The target is a MaoC family dehydratase from an Anaerolineales bacterium.

Target sequence: MTSTLPTLGQVIVAKRTFTQENFNLFAELSHDDNPIHVDPEFAATTRFGKTVSHGMMLYGMLCGVLSANFPTVRQLEQELVFPKPTYAGDEMTIRLEVTELITDSKQARLTTTITRPDGEHSCEGHMLIQWK

Starting antibody Fv, numbered sequentially along each chain: VH: EVQLVQSGAEVKKPGESLRISCKGSGYTSNDVFIEWVRQMPGKGLEWMGDILLDLSKINYSPSFQGHVTISADKSISTAYLQWSSLKASDTAMYYCARQEQGTLIGFDYWGQGTLVTVSS VL: DIVMTQTPLSLPVTPGEPASISCKSSQSPLHDGNYGFMLTWYLQKPGQSPQLLIYWISSRASGVPDRFSGSGSGTDFTLKISRVEAEDVGVYYCQNLGLFTVTFGQGTKLEIK

The two are predicted to dock like this:
């Protein structure tokens, strides 16, 4: 935990288990209550078998990790891709890596990933942050 | 390289049991369906069912529910299709195929097929 | 269950000419924000296993020539071949990848002449 500026090559790793209660809470807040996210009995009747996380909930977890490690930065941009589903109960690995410093504008670019226990990405992307 | 290799052709009599196999290689994620497709002689493709390896979740087409059994052994990356009592109408080519769960780009890799002939 | 209906079932063509295959579904293919449109096309060449041709209505699979194109919306989908070549012969299948079941069309046999 540092109050210093981002440094090139800096890596932040956090682990979170996403729960069905988390999915349901996000559905209440967002009004995205598609049964594939919130209804395990519905999901069990499908070929997919389990509920899956909203993509935007995963992004919220990235923002939480960012905020905990760089509390004074603001996020300017984020790219997001969701290659694989995130299931309730799986321990996910959140990773942020500083890949570029843009010192003239007090900005940094990060690679952001959320990785499933099997090593596959459920979220991929890039983030642009700015400090002051 | 992803490959699906099926067990060899079978010649059987009505009433006999049979289990055919589909062994996958070239990928390590269990985040896939292994799909079973029947093609009767001179006919089109019919989806029979699948197994989602990650969850061991088995799904059947209504037309095949109760007529076949789908299973897998994840330790050897192998899925199975099984009959307890074959009928002459089970004479067909049987394919396995892979579908990635997350991207849903369809059945991207197919086995070579297993010809099952059931005759008296 | 979703029923997939292909027309025509038999399609004789002259090499160099265009070809068009229609696929109609009894219900719109499932679209979920996480899964996209699940309308897919396959080619089964004589004596071979089927091969993936088009996914997500219009995306060409790896190695598929650009003379193949897919389009459609709602319940109506089309596969087009801008100029048919001899290696294009075989049976074409549309497919719906559903939440509960997977369904193929009946197939369209494309033949030279």
């Amino acid at each position: 935990m540092t109050s210093t500026l981002p440094t090139l090559g800096q890596v932040i790793v956090a682990k979170r288990t996403f729960t069905q209660e988390n999915f349901n809470l996000f559905a209440e807040l967002s009004h995205d209550d598609n049964p594939i996210h919130v209804d395990p009995e519905f999901a069990a009747t499908t070929r997919f078998g389990k509920t899956v996380s909203h993509g935007m909930m995963l992004y919220g977890m990235l923002c939480g990790v960012l905020s905990a490690n760089f509390p004074t930065v603001r996020q300017l941009e984020q790219e997001l891709v969701f290659p694989k589903p995130t299931y309730a109960g799986d321990e996910m690995t959140i990773r942020l890596e500083v890949t570029e410093l843009i010192t003239d504008s007090k900005q940094a670019r990060l690679t952001t990933t959320i990785t499933r226990p099997d090593g596959e990405h459920s979220c991929e992307g890039h983030m642009l942050i700015q400090w002051k | 390289e992803v490959q699906l290799v099926q067990s060899g052709a079978e010649v059987k009599k009505p009433g006999e049991s049979l289990r055919i196999s589909c062994k996958g290689s070239g990928y390590t994620s269990n985040d896939v369906f292994i799909e079973w497709v029947r093609q009767m002689p001179g006919k089109g493709l019919e989806w029979m069912g699948d197994i989602l390896l990650d969850l061991s979740k088995i799904n059947y087409s209504p037309s095949f529910q109760g007529h076949v059994t789908i299973s897998a052994d994840k330790s050897i990356s192998t899925a199975y299709l099984q009959w307890s009592s074959l009928k002459a109408s089970d004479t067909a080519m049987y394919y396995c195929a892979r579908q990635e769960q997350g991207t849903l780009i369809g059945f991207d890799y197919w086995g070579q097929g297993t010809l099952v002939t059931v005759s008296s | 269950d979703i029923v997939m209906t292909q027309t025509p079932l038999s399609l004789p063509v002259t090499p160099g000419e265009p070809a068009s295959i229609s696929c109609k579904s009894s219900q719109s293919p499932l679209h979920d924000g996480n899964y996209g449109f699940m309308l897919t096309w396959y080619l089964q060449k004589p004596g071979q296993s089927p091969q993936l041709l088009i996914y997500w209505i219009s995306s060409r699979a790896s190695g598929v020539p650009d003379r193949f194109s897919g389009s459609g919306s709602g319940t109506d989908f089309t596969l087009k071949i801008s100029r048919v070549e001899a290696e294009d012969v075989g049976v074409y299948y549309c497919q719906n990848l559903g939440l509960f079941t997977v369904t193929f069309g009946q197939g369209t046999k494309l033949e030279i002449k």

All structures and binding changes here are predictions, drawn from a model's assessment of each variant's interface rather than from measurement.

What does heavy-chain Q101W + light-chain V102W do to the starting design, our first reference? Q101 lies against target F48 and P85 and hydrogen-bonds to Y87, while V102 grazes target R47.

Prediction: The variant ranks worse and is dropped. The model cannot place it reliably, perhaps because two tryptophans add too much bulk.

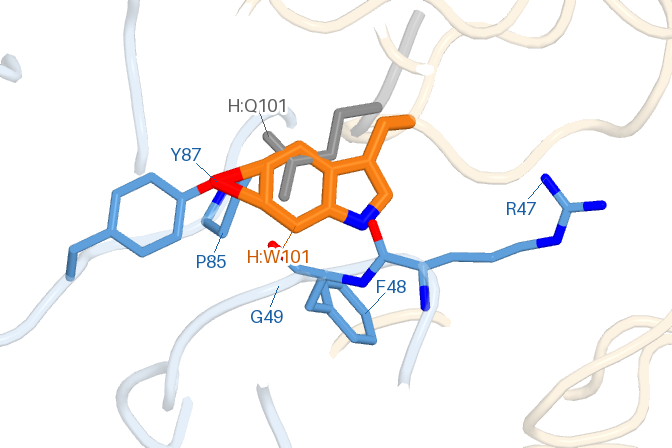
Heavy-chain Q101W beside target F48, P85 and Y87, with the old side chain gray, the new one orange and target residues blue. The close-ups each come from a single predicted structure, whose polar contacts are dashed; the text follows the consensus of the predictions, so the two can differ.

How about heavy-chain N59T + light-chain Y35F? N59 rests against target R47, and Y35 has no stable contact.

Prediction: It ranks about the same, so the reference stays. T59 still meets R47, and F35 reaches target I36, F48 and V52. Heavy-chain Q99 gains a hydrogen bond while heavy-chain K57 loses one, so gains and losses may cancel.

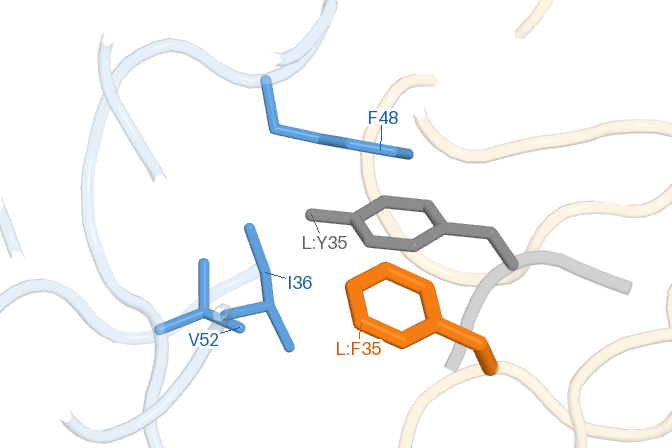
Light-chain Y35F with target I36, F48 and V52.

What follows from heavy-chain F33I + light-chain Y35R + light-chain L97T? F33 covers target R47 and F48, Y35 has no steady partner, and L97 brushes R47.

Prediction: This step ranks worse, with no dependable pose, and is discarded. Losing the aromatic ring against R47 and F48 is one possible cause.

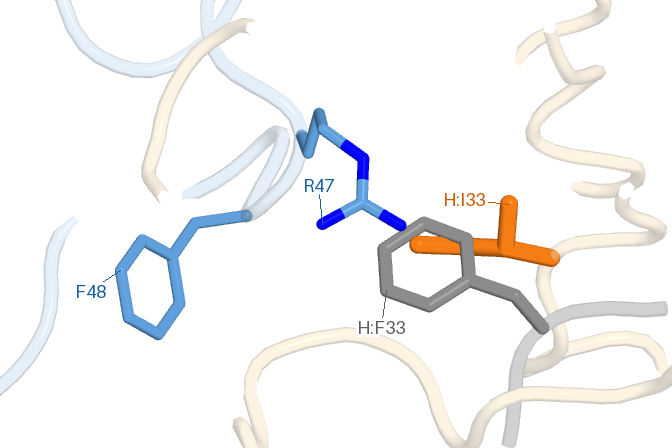
Heavy-chain F33I with target R47 and F48.

Where does light-chain N34T + N100's predecessor F100, changed as F100N, lead? N34 skims target H37, S53 and G55, while F100 presses against target F42, T45 and T46.

Prediction: The pair ranks far better and becomes the reference. T34 hydrogen-bonds to target H37 and packs against it and V52, suiting threonine's hydroxyl and methyl groups. N100 makes only glancing contact. The antibody shifts: heavy-chain F33, L52 and L55 reach target T46, T45 and A44, respectively, and heavy-chain D31 loses its salt bridge to target R116. Removing the phenyl ring may permit this new seating, though neither mutation is tested alone.

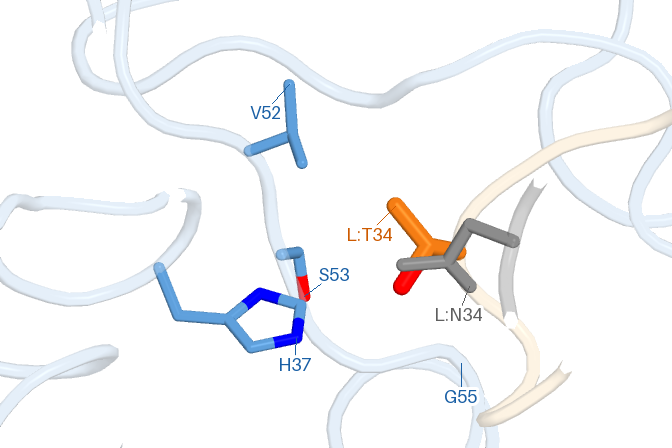
Light-chain N34T with target H37, V52, S53 and G55.

What should we expect from heavy-chain G102P + light-chain Y35I + light-chain G98R? Both glycine backbones hydrogen-bond to target R47, G102 also bonds to target Y87, and Y35 touches target F48.

Prediction: It ranks far worse and is set aside. I35 keeps F48 and P102 keeps Y87, but both bonds to R47 disappear. Proline lacks an amide hydrogen, and the new arginine may repel R47.

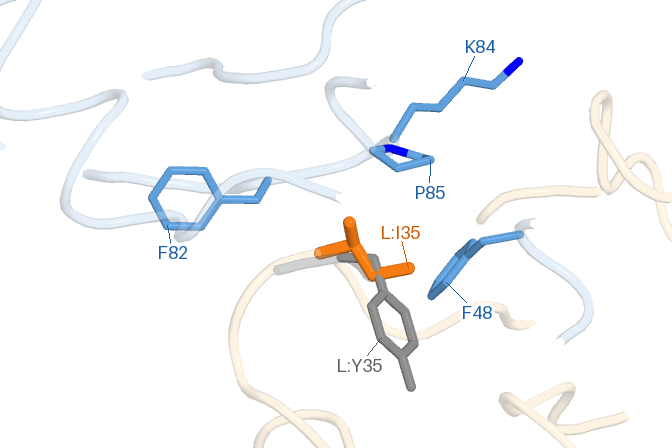
Light-chain Y35I with target F48, F82, K84 and P85.

How does heavy-chain E35R + light-chain L30K + light-chain D32Y fare? E35 forms a salt bridge with target R47, and L30 has no lasting contact. Light-chain D32 hydrogen-bonds to target H37 near the target's own, like-charged D32.

Prediction: Ranking far worse, it yields no reliable pose and is dropped. A positive charge replacing R47's acidic partner is the likeliest culprit.

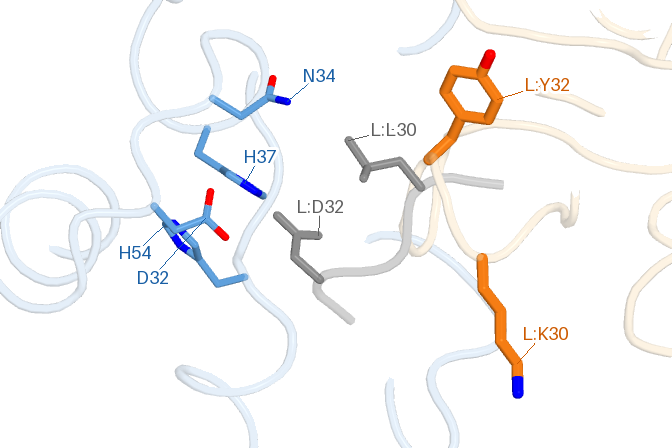
Light-chain D32Y + L30K overlaid on the reference pose, with target D32, H37 and H54.

And light-chain Y35N + G98E? Y35 leans on target F48, and the G98 backbone bonds to target R47.

Prediction: This ranks about level with the reference, which stays. N35 makes a backbone bond with target F82, and E98 retains the R47 bond, although light-chain L99 loses its own. Position 98 apparently need not be glycine.

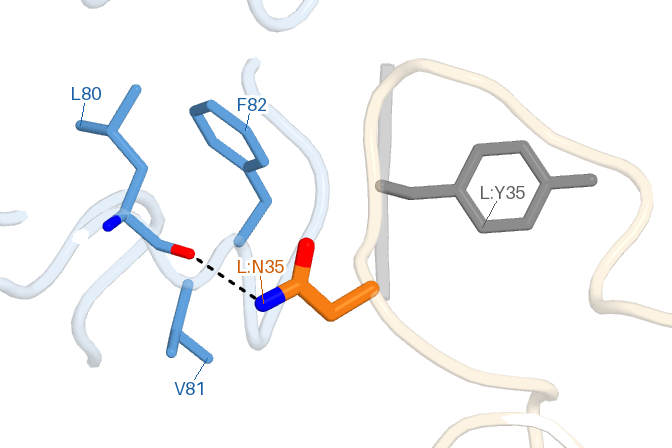
Light-chain Y35N near target L80, V81 and F82, with the old binder overlaid on the new pose.

What comes of heavy-chain D50E + light-chain Y35F? D50 pairs with the charge of target R47, and Y35 contacts target F48.

Prediction: The ranking hardly moves, and neither mutation is kept. E50 preserves the salt bridge, while F35 only brushes the target. Charge seems to matter more than length at position 50.

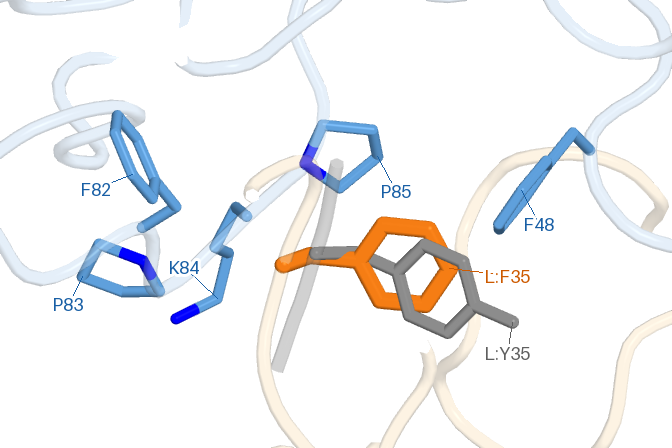
Light-chain Y35F with target F48 and F82 through P85.

What happens with light-chain T34P + Y35K + L97I? T34 engages target H37 and V52, Y35 meets target F48, and L97 lies against target R47.

Prediction: The trio ranks far worse and is discarded. No trustworthy pose emerges, but proline removes the hydroxyl available to H37 and may distort the loop.

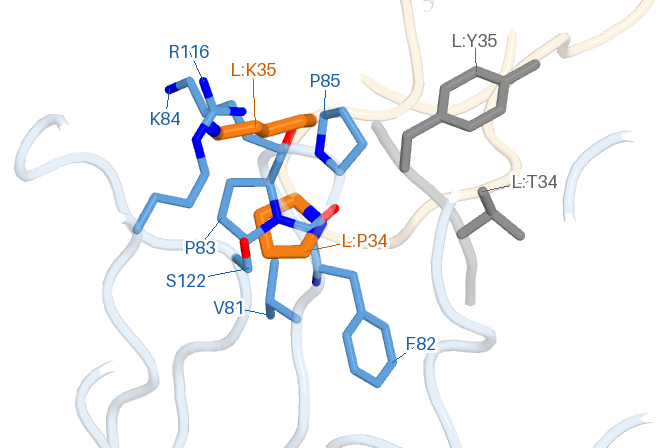
Light-chain T34P + Y35K overlaid on the reference pose, with target V81 through P85.

How would heavy-chain K57N + G102V compare? K57 rests on target T45, and the G102 backbone bonds to target R47 and Y87.

Prediction: It ranks far worse, its placement is uncertain, and the reference stands. Both replacements of G102 accompany large losses, suggesting that this turn needs glycine, though neither is isolated.

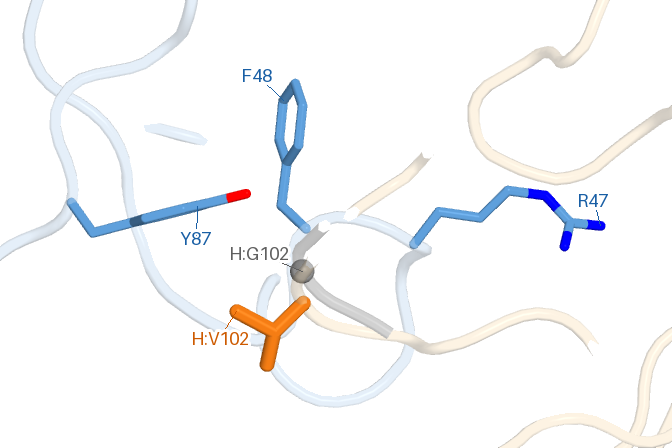
Heavy-chain G102V overlaid on the reference pose, with target R47, F48 and Y87.

What about heavy-chain L104G + light-chain N100F? L104 sits against target R47, F48 and P85, while N100 lightly touches target T45 through R47.

Prediction: This step ranks far worse and is not kept. G104 holds no steady contact, F100 regains target F42, T45 and T46, and the antibody shifts, recovering several starting contacts. The restored ring may favor the old seating, but the missing leucine could also be responsible.

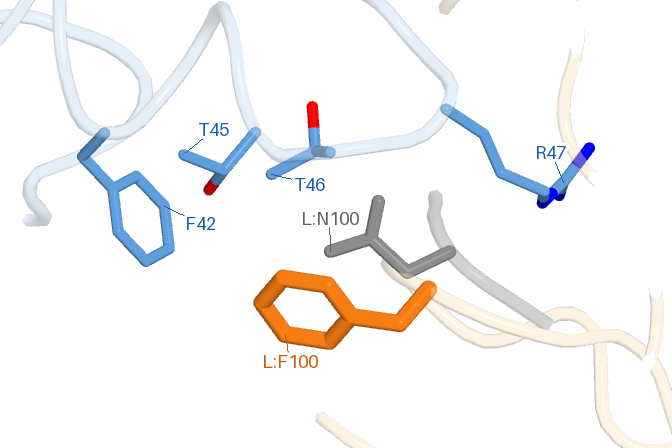
Light-chain N100F with target F42, T45, T46 and R47.

What is the effect of heavy-chain L104W + light-chain G33Q? L104 contacts target R47, F48 and P85, and G33 grazes target G55 and F82.

Prediction: The variant cannot be placed with confidence, ranks far worse and is dropped. Either larger side chain could crowd the interface.

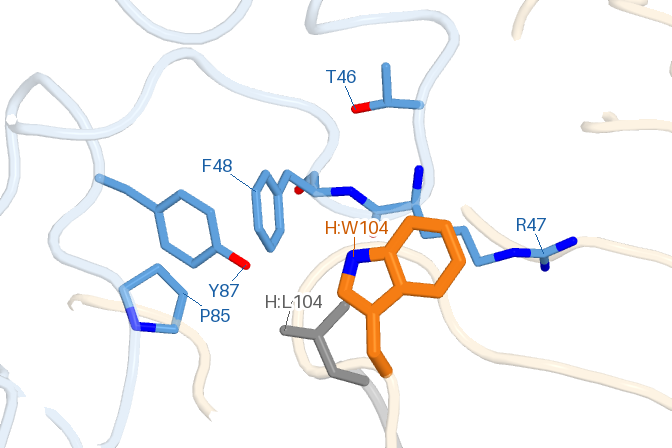
Heavy-chain L104W overlaid on the reference pose, with target R47, F48 and P85.

Where does light-chain G36K + L97I land? G36 shares a backbone hydrogen bond with target F82, and L97 touches target R47.

Prediction: It ranks far worse, without a settled pose, so the reference holds. Lysine may be repelled by target K84, or isoleucine's branching may fit poorly beside R47.

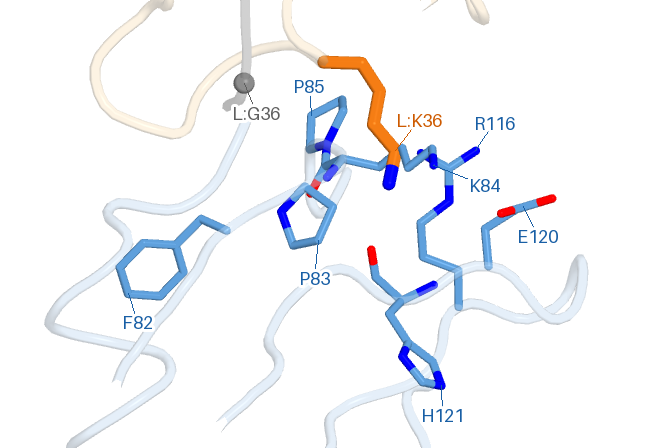
Light-chain G36K overlaid on the reference pose, with target F82, K84 and R116.

What does light-chain S59D + V102A change? S59 has no regular partner, and V102 just reaches target R47.

Prediction: The pair ranks better and is the new reference. D59 forms a salt bridge with target K84, which probably outweighs repulsion from nearby target E120. A102 remains peripheral, while the light-chain T101 backbone gains a bond to R47.

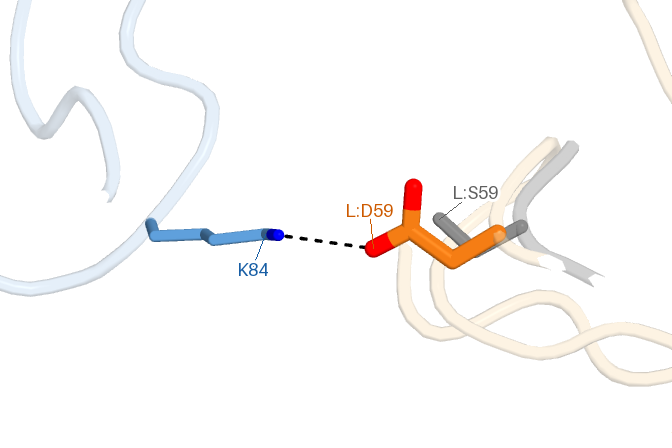
Light-chain S59D with target K84.

How does heavy-chain D54S + heavy-chain I105P + light-chain G36V turn out? In the current reference, none of these residues steadily contacts the target.

Prediction: It ranks better, and all three are kept. S54 and P105 still lack stable contacts, but V36 settles against target K84 and P85. Light-chain G33 gains a backbone bond to target H37, while heavy-chain L104 leaves target R47 and F48. Valine's compact nonpolar surface plausibly helps, though the other mutations could act through loop shape.

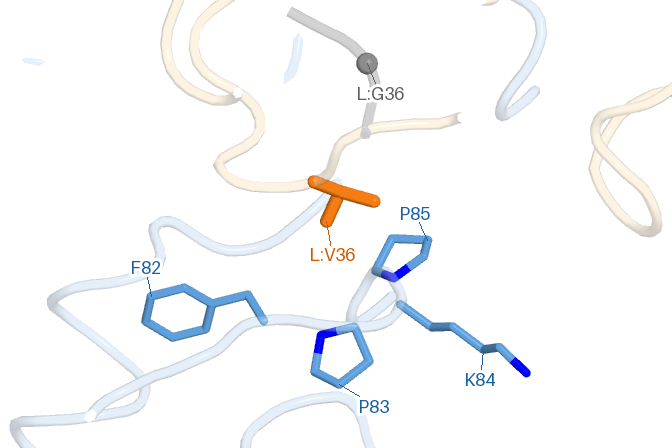
Light-chain G36V near target F82 through P85, with the old binder overlaid on the new pose.

This design is the best overall, ranking far better than the start with a confidently predicted interface. It carries heavy-chain D54S + I105P and light-chain N34T + G36V + S59D + F100N + V102A.

Final sequence: VH: EVQLVQSGAEVKKPGESLRISCKGSGYTSNDVFIEWVRQMPGKGLEWMGDILLSLSKINYSPSFQGHVTISADKSISTAYLQWSSLKASDTAMYYCARQEQGTLPGFDYWGQGTLVTVSS VL: DIVMTQTPLSLPVTPGEPASISCKSSQSPLHDGTYVFMLTWYLQKPGQSPQLLIYWISDRASGVPDRFSGSGSGTDFTLKISRVEAEDVGVYYCQNLGLNTATFGQGTKLEIK

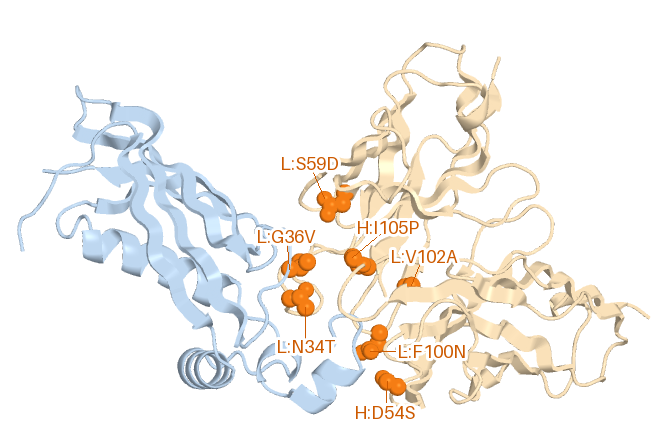
The final complex, with the target pale blue, the binder pale orange and side chains changed from the start as orange spheres.

What, then, does this target want? The predictions favor surrounding target R47 with acids at heavy-chain 35 and 50 and backbone hydrogen bonds from heavy-chain G102 and light-chain G98, L99 and T101. On the light chain, they favor threonine at 34 near target I36 and F48, a compact nonpolar residue at 36 and an acid at 59 beside target K84, and a small polar residue at 100 beside target T45 and T46. Light-chain 35 tolerates some variety.

They disfavor positive charges near target R47 or K84, replacing heavy-chain G102, extremes of size at heavy-chain 104, and phenylalanine at light-chain 100. Because every step combines mutations, each single-position preference remains an inference.